# Fitting a minibinder to a Thermotogae DUF3795 protein

How do you cover an oily patch that has charges all around it? This site on a DUF3795 domain-containing protein from Thermotogae mixes aromatic, aliphatic and sulfur-containing side chains with lysines and acidic residues. A binder has to bury the greasy groups while leaving the charged ones either water or a partner.

Target sequence: MRAYCGIDCFRCPVYIATVNNDDKLREETAKKWSKEINLEITAKDLVCYGCKSSQTWKMCRDCPFVKCCKGKGLDNCGECDSYPCAEINKFLKNLPEESAFLDQVHKQRFPD

Starting minibinder, 94 residues: SKKILKEIFELLIEFNINKPESIKKTRKDLSKILKELEEDEEESASSRMKYLIKLIKALISLLKNGNLDDPNDKILFKKLSMFIYYHSDQIINN

Predicted starting complex, target first:
């Protein structure tokens, strides 16, 4: 499953832990990330069924790509006729896998 | 404060995840910008600015204590960067 911004949810530990009900992964991720970012993240906070669902990680609540794609009825940013817009380009910097996915979606949707 | 936030945009645009020297430089530059931002925003900071400062601190910590070769830390980096962009843009354009 791909997010609106091209992130592969199958590689996200929050999504994996949520859909598999994997409390061990959730706790390990919460401990690891809390230490790395010097902020408390609890296992309870790490719930995400993907950005196309109503239950996402709180940090992702205000995602501009979710708001934009839902407003336009798009499955991801690659389906937008204006792709790659200025906003998605800023995000995709240094993210070649996500960029390649969205580029392929766009090419399939708007073939030359 | 808008000028300071625009510097954050430029810094994150020029960041190269694959070069260790770029990681160290970005961490240093973000720490400097954060200090300037905190001095500007003292007790009068909006709740959005306070949250943005928290996100920047988290990103600095991740660049110091994390490992961007780890796919899980790379996901966290992407999310932090995206929300820093979003909240900065909201302050600049409102």
């Amino acid at each position: 499953m791909r997010a609106y911004c091209g992130i592969d949810c199958f590689r996200c530990p929050v999504y994996i832990a949520t859909v598999n009900n994997d409390d061990k992964l959730r706790e390990e991720t919460a401990k690891k990330w809390s230490k790395e970012i010097n902020l408390e993240i609890t296992a309870k906070d790490l719930v995400c069924y993907g950005c196309k669902s109503s239950q996402t990680w709180k940090m992702c609540r205000d995602c501009p790509f979710v708001k934009c794609c839902k407003g336009k009825g798009l499955d991801n940013c690659g389906e937008c006729d204006s792709y790659p817009c200025a906003e998605i380009n800023k995000f995709l910097k240094n993210l070649p896998e996500e960029s390649a996915f969205l580029d392929q979606v766009h090419k399939q949707r708007f073939p030359d | 404060s808008k000028k300071i936030l625009k510097e954050i945009f430029e810094l994150l645009i020029e960041f190269n995840i694959n070069k260790p020297e770029s990681i160290k430089k970005t961490r240093k530059d973000l720490s400097k910008i954060l200090k300037e931002l905190e001095e500007d925003e003292e007790e009068s900071a909006s709740s959005r600015m306070k949250y943005l400062i928290k996100l920047i601190k988290a990103l600095i910590s991740l660049l110091k204590n994390g490992n961007l070769d780890d796919p899980n830390d790379k996901i966290l980096f992407k999310k932090l960067s995206m929300f820093i962009y979003y909240h900065s843009d909201q302050i600049i354009n409102n």

All structures and binding effects here came from computation, so they are plausible estimates rather than measurements. At the start, the binder's helix 4 made most of the contacts, helped by helices 1 and 3 and nearby loops. Each candidate was built on and compared with the working design, the best one so far.

## 1. S61H/N65R/L76W

Predicted binding was greatly reduced. Binder S61 and N65 had rested on target I37 and E36, and binder L76 on target W33 and W57. The candidate could not be placed reliably, leaving no new contacts to explain the loss.

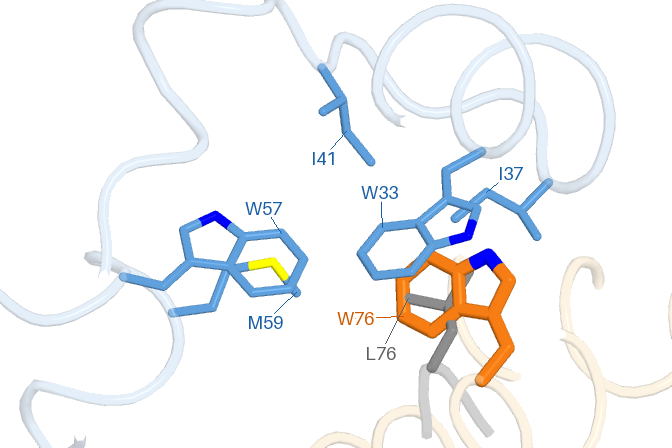
L76W beside target W33, I37, W57 and M59, with the old side chain gray, the new one orange and target residues blue. Only one of the repeated predictions is pictured each time, with dashes for its possible hydrogen bonds; the description keeps to bonds found in a majority of the models.

## 2. K54W/S61R/G66N

Predicted binding fell sharply. On helix 3, W54 reached target L39 and R61 added target N38, but binder L62 lost its backbone hydrogen bond to target E36. Replacing the flexible loop glycine may have strained this region, though no change was tested alone.

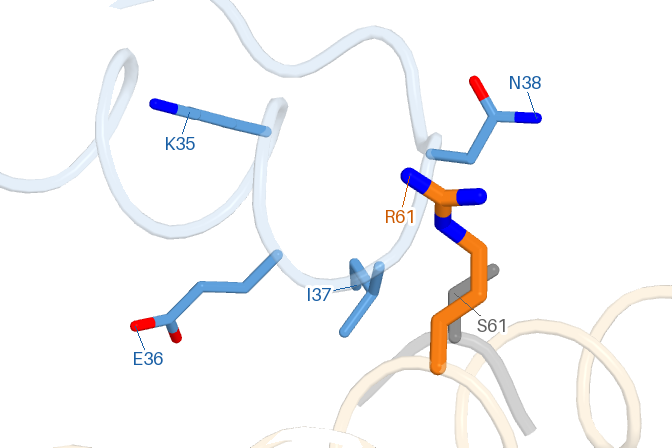
S61R with target K35, E36, I37 and N38.

## 3. I13N/D73G

This pair reduced predicted binding. In helix 1, N13 touched target K93 without the earlier backbone hydrogen bond. In helix 4, glycine erased D73's salt bridge to target K32 and hydrogen bond to target W33. Those losses, and glycine's tendency to loosen helices, are likely contributors.

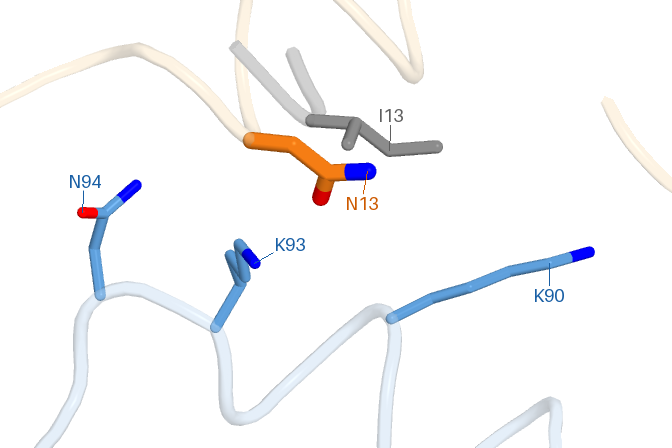
I13N near target K90, K93 and N94.

## 4. N65K

Predicted binding was essentially unchanged. The helix 3 lysine kept asparagine's contact with target E36 and added a salt bridge to it, but also approached the positive target K32. Attraction and repulsion may have cancelled.

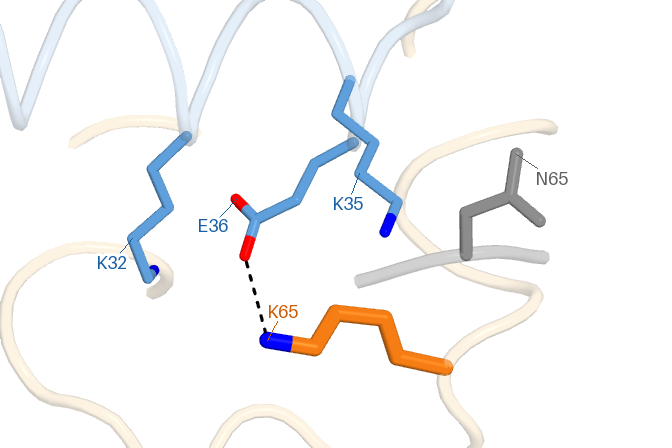
N65K alongside target K32, K35 and E36.

## 5. K54R/L76F/K79R

These changes left predicted binding about level. In helix 4, F76 kept target W33 and W57 and extended to I37 and M59, while binder R79 traded target C60 for C12. Binder position 54 still had no steady partner. Contacts lost elsewhere may have offset the ring's broader coverage.

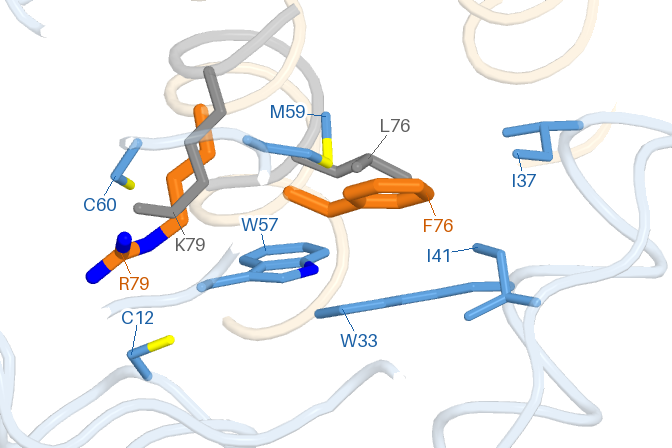
L76F and K79R among target C12, W33, I37, W57, M59 and C60.

## 6. N16T/I75A/Y86W

Predicted binding hardly moved. The loop's T16 gained a hydrogen bond to target N94, while the smaller A75 in helix 4 largely let go of target C12. Binder W86 swapped tyrosine's hydrogen bond with target K67 for one to the backbone of target D62. The trades apparently balanced.

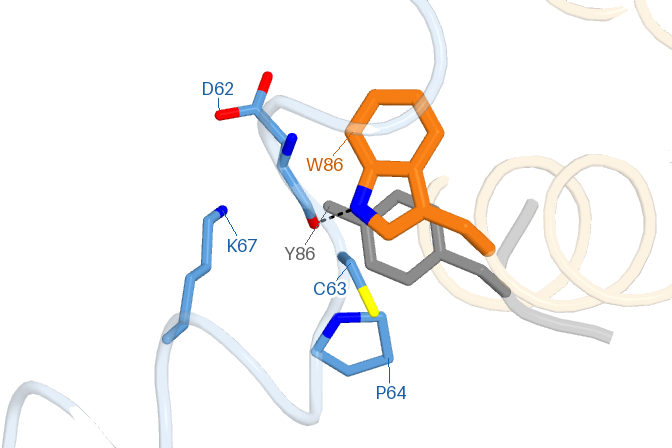
Y86W beside target D62, C63, P64 and K67.

## 7. F15Y/A58R

There was no clear change in predicted binding. The longer R58 in helix 3 reached target L39 as well as I37. However, the loop's Y15 lost the backbone hydrogen bond to target N94, and binder K78 lost its salt bridge to target E98.

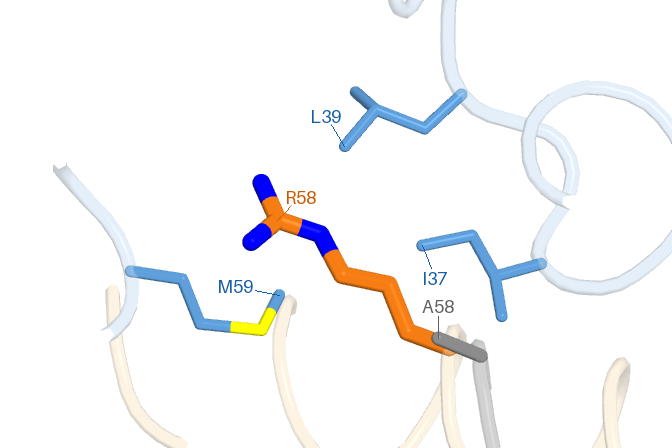
A58R with target I37, L39 and M59.

## 8. S61H/K78M

Predicted binding held steady. In helix 4, M78 lay against target I7, F91 and L95 as lysine had, without the salt bridge to target E98. This suggests that lysine's hydrocarbon stem did much of the work. Binder H61 added target N38, and its tolerance here argues against it alone causing the first candidate's drop.

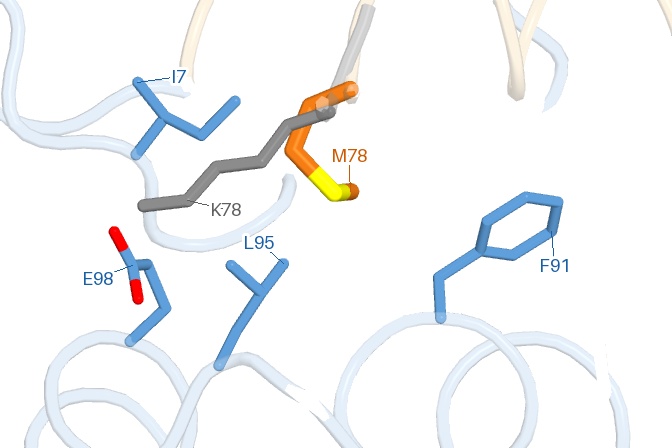
K78M among target I7, F91, L95 and E98.

## 9. I17S/L80M

The pair made little difference to predicted binding. Serine gave up isoleucine's loop contact with target N94, while M80 in helix 4 took over leucine's contact with target M59. Either nonpolar chain seemed adequate there.

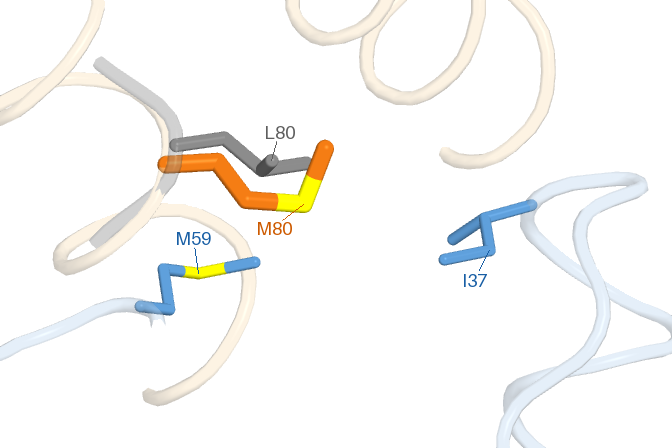
L80M near target I37 and M59.

## 10. L62F/K79G

Predicted binding stayed about the same. In helix 3, F62 preserved both the backbone hydrogen bond to target E36 and the contact with target I37. Glycine removed binder K79's contacts with target W57 and C60, so these were perhaps dispensable or compensated for. The starting sequence remained the working design.

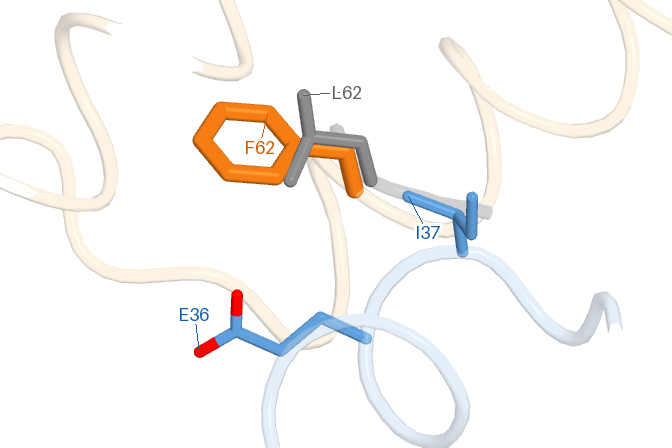
L62F beside target E36 and I37.

## 11. L12I/A58Q

Predicted binding improved, and both changes were carried forward. Q58 in helix 3 leaned on target I37 as alanine had, and neither residue at position 12 in helix 1 steadily touched the target. Binder E14 gained a salt bridge to target K93, possibly through a small helix shift, but other contacts disappeared. The contacts offer no clear explanation.

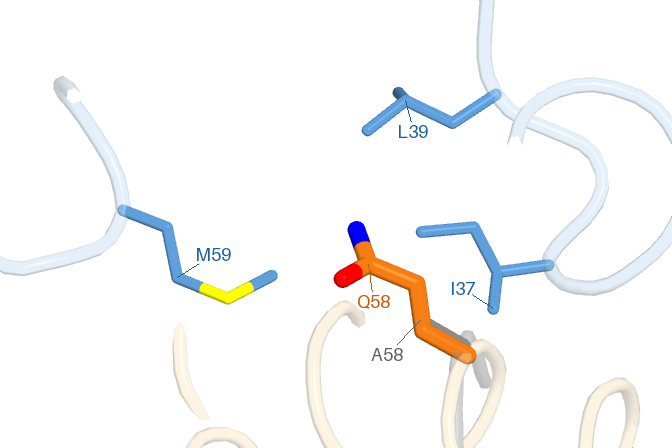
A58Q alongside target I37, L39 and M59.

## 12. N72S

This single change improved predicted binding and joined the working design. Serine, early in helix 4, kept asparagine's contact with target P13 and added a hydrogen bond to target K32. Its compact hydroxyl probably fitted well beside a lysine already held by binder D70 and D73. Binder E14 also gained a backbone hydrogen bond to target N94.

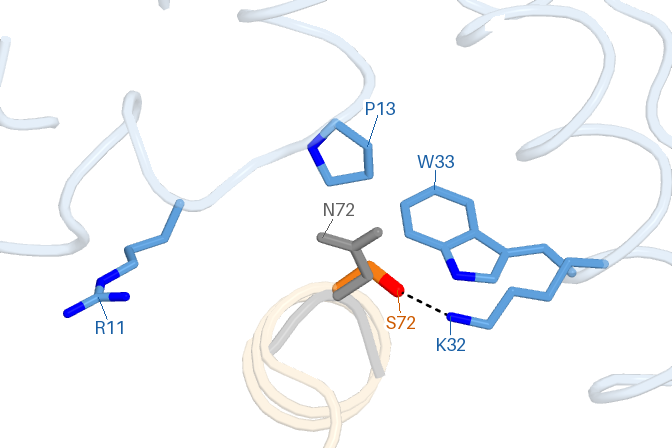
N72S with target R11, P13, K32 and W33.

## 13. D70S

Predicted binding was reduced. In the loop before helix 4, aspartate's salt bridge to target K32 became a hydrogen bond from a neutral serine. The lysine appears to prefer a negative partner here, although contacts with target N94 were lost too.

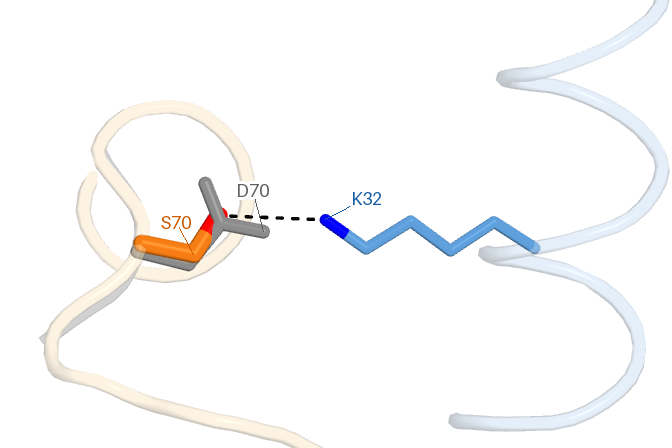
D70S next to target K32.

## 14. I17Y/G66H

These loop changes greatly reduced predicted binding. Y17 settled on target L95, which isoleucine had only grazed, while H66 lost glycine's faint contact with target E36. Binder D73 also lost its hydrogen bond to target W33. As in the second candidate, a steep drop accompanied replacing binder G66, suggesting a backbone shape that glycine adopts most easily.

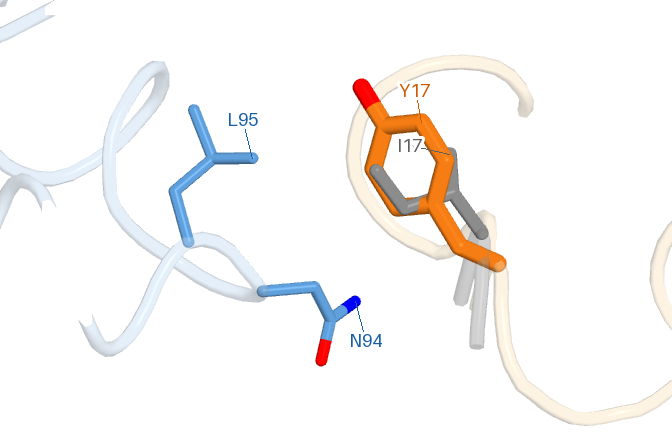
I17Y near target N94 and L95.

## 15. F9E/N18H/M82R

Predicted binding was improved, and all three changes were kept. In helix 1, E9 retained phenylalanine's contact with target K90 and added a salt bridge, while the loop's H18 lost a marginal contact with target N94. In helix 4, R82 stayed against target C63 and F91, presumably through its stem, but lost methionine's contact with target F65. The new charge pair is a plausible cause, though no candidate isolated it.

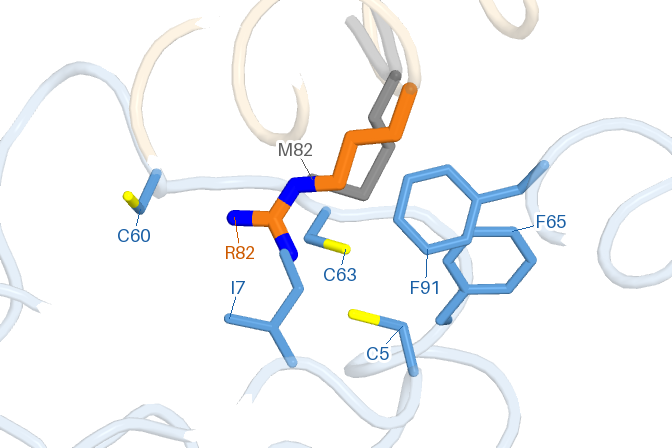
M82R among target C5, I7, C60, C63, F65 and F91.

## 16. L62I/D73E

Predicted binding dropped steeply. I62 still touched target I37 but lost the backbone hydrogen bond to target E36, and binder S61 lost its bond to that residue too. Binder E73 kept the salt bridge to target K32 but not the hydrogen bond to target W33. Branching near the backbone, a longer acid, or both may have upset the geometry.

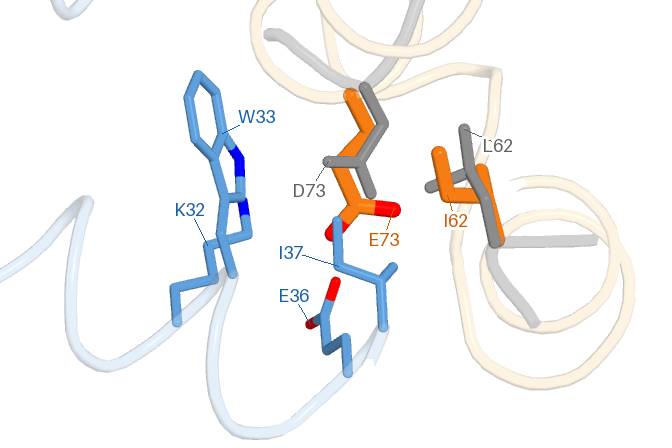
L62I and D73E with target K32, W33, E36 and I37.

## 17. I17Q/Y86V

The result was reduced predicted binding. The loop's Q17 merely brushed target N94, where isoleucine had no steady contact. V86 still met target P64, but elsewhere helix 4 lost contacts with target I37, F91 and D62. A small, branched valine may support that helix less well than an aromatic residue.

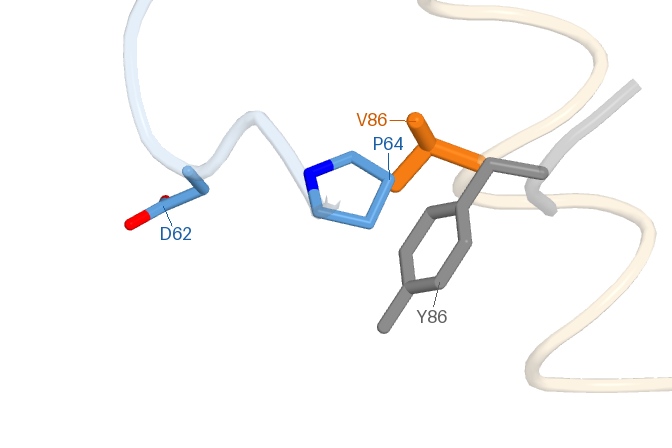
Y86V beside target D62 and P64.

## What the target wants

The best design was candidate 15, carrying F9E/L12I/N18H/A58Q/N72S/M82R. Its predicted binding was greatly improved over the start, with a confidently modelled interface.

Final sequence: SKKILKEIEELIIEFNIHKPESIKKTRKDLSKILKELEEDEEESASSRMKYLIKLIKQLISLLKNGNLDDPSDKILFKKLSRFIYYHSDQIINN

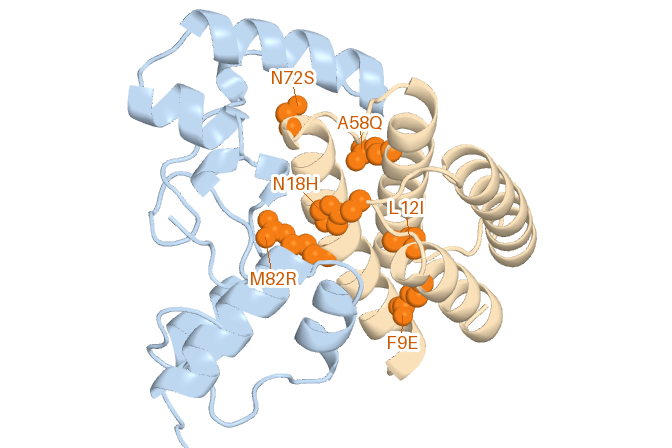
The final complex, with the target pale blue, the binder pale orange and side chains that differ from the start as orange spheres.

The predictions favor a helix 4 that lays hydrocarbon across the site. Binder L76, L80 and F83 cover the patch around target W33, W57, M59 and C60. Long chains at binder positions 78 and 82 meet target F91, and an aromatic at binder position 86 suits target P64.

Around that core, they favor closely matched polar groups: binder D70, S72 and D73 around target K32, and probably an acid at binder position 9 for target K90. Leucine or phenylalanine at binder position 62 preserved the backbone hydrogen bond to target E36.

The predictions argue against neutralizing binder D70. Less certainly, because these changes came in combinations, they disfavor replacing binder G66, shortening or lengthening D73, and placing β-branched residues at 62 or 86. Larger side chains that simply reached more of the target brought no dependable gain in predicted binding.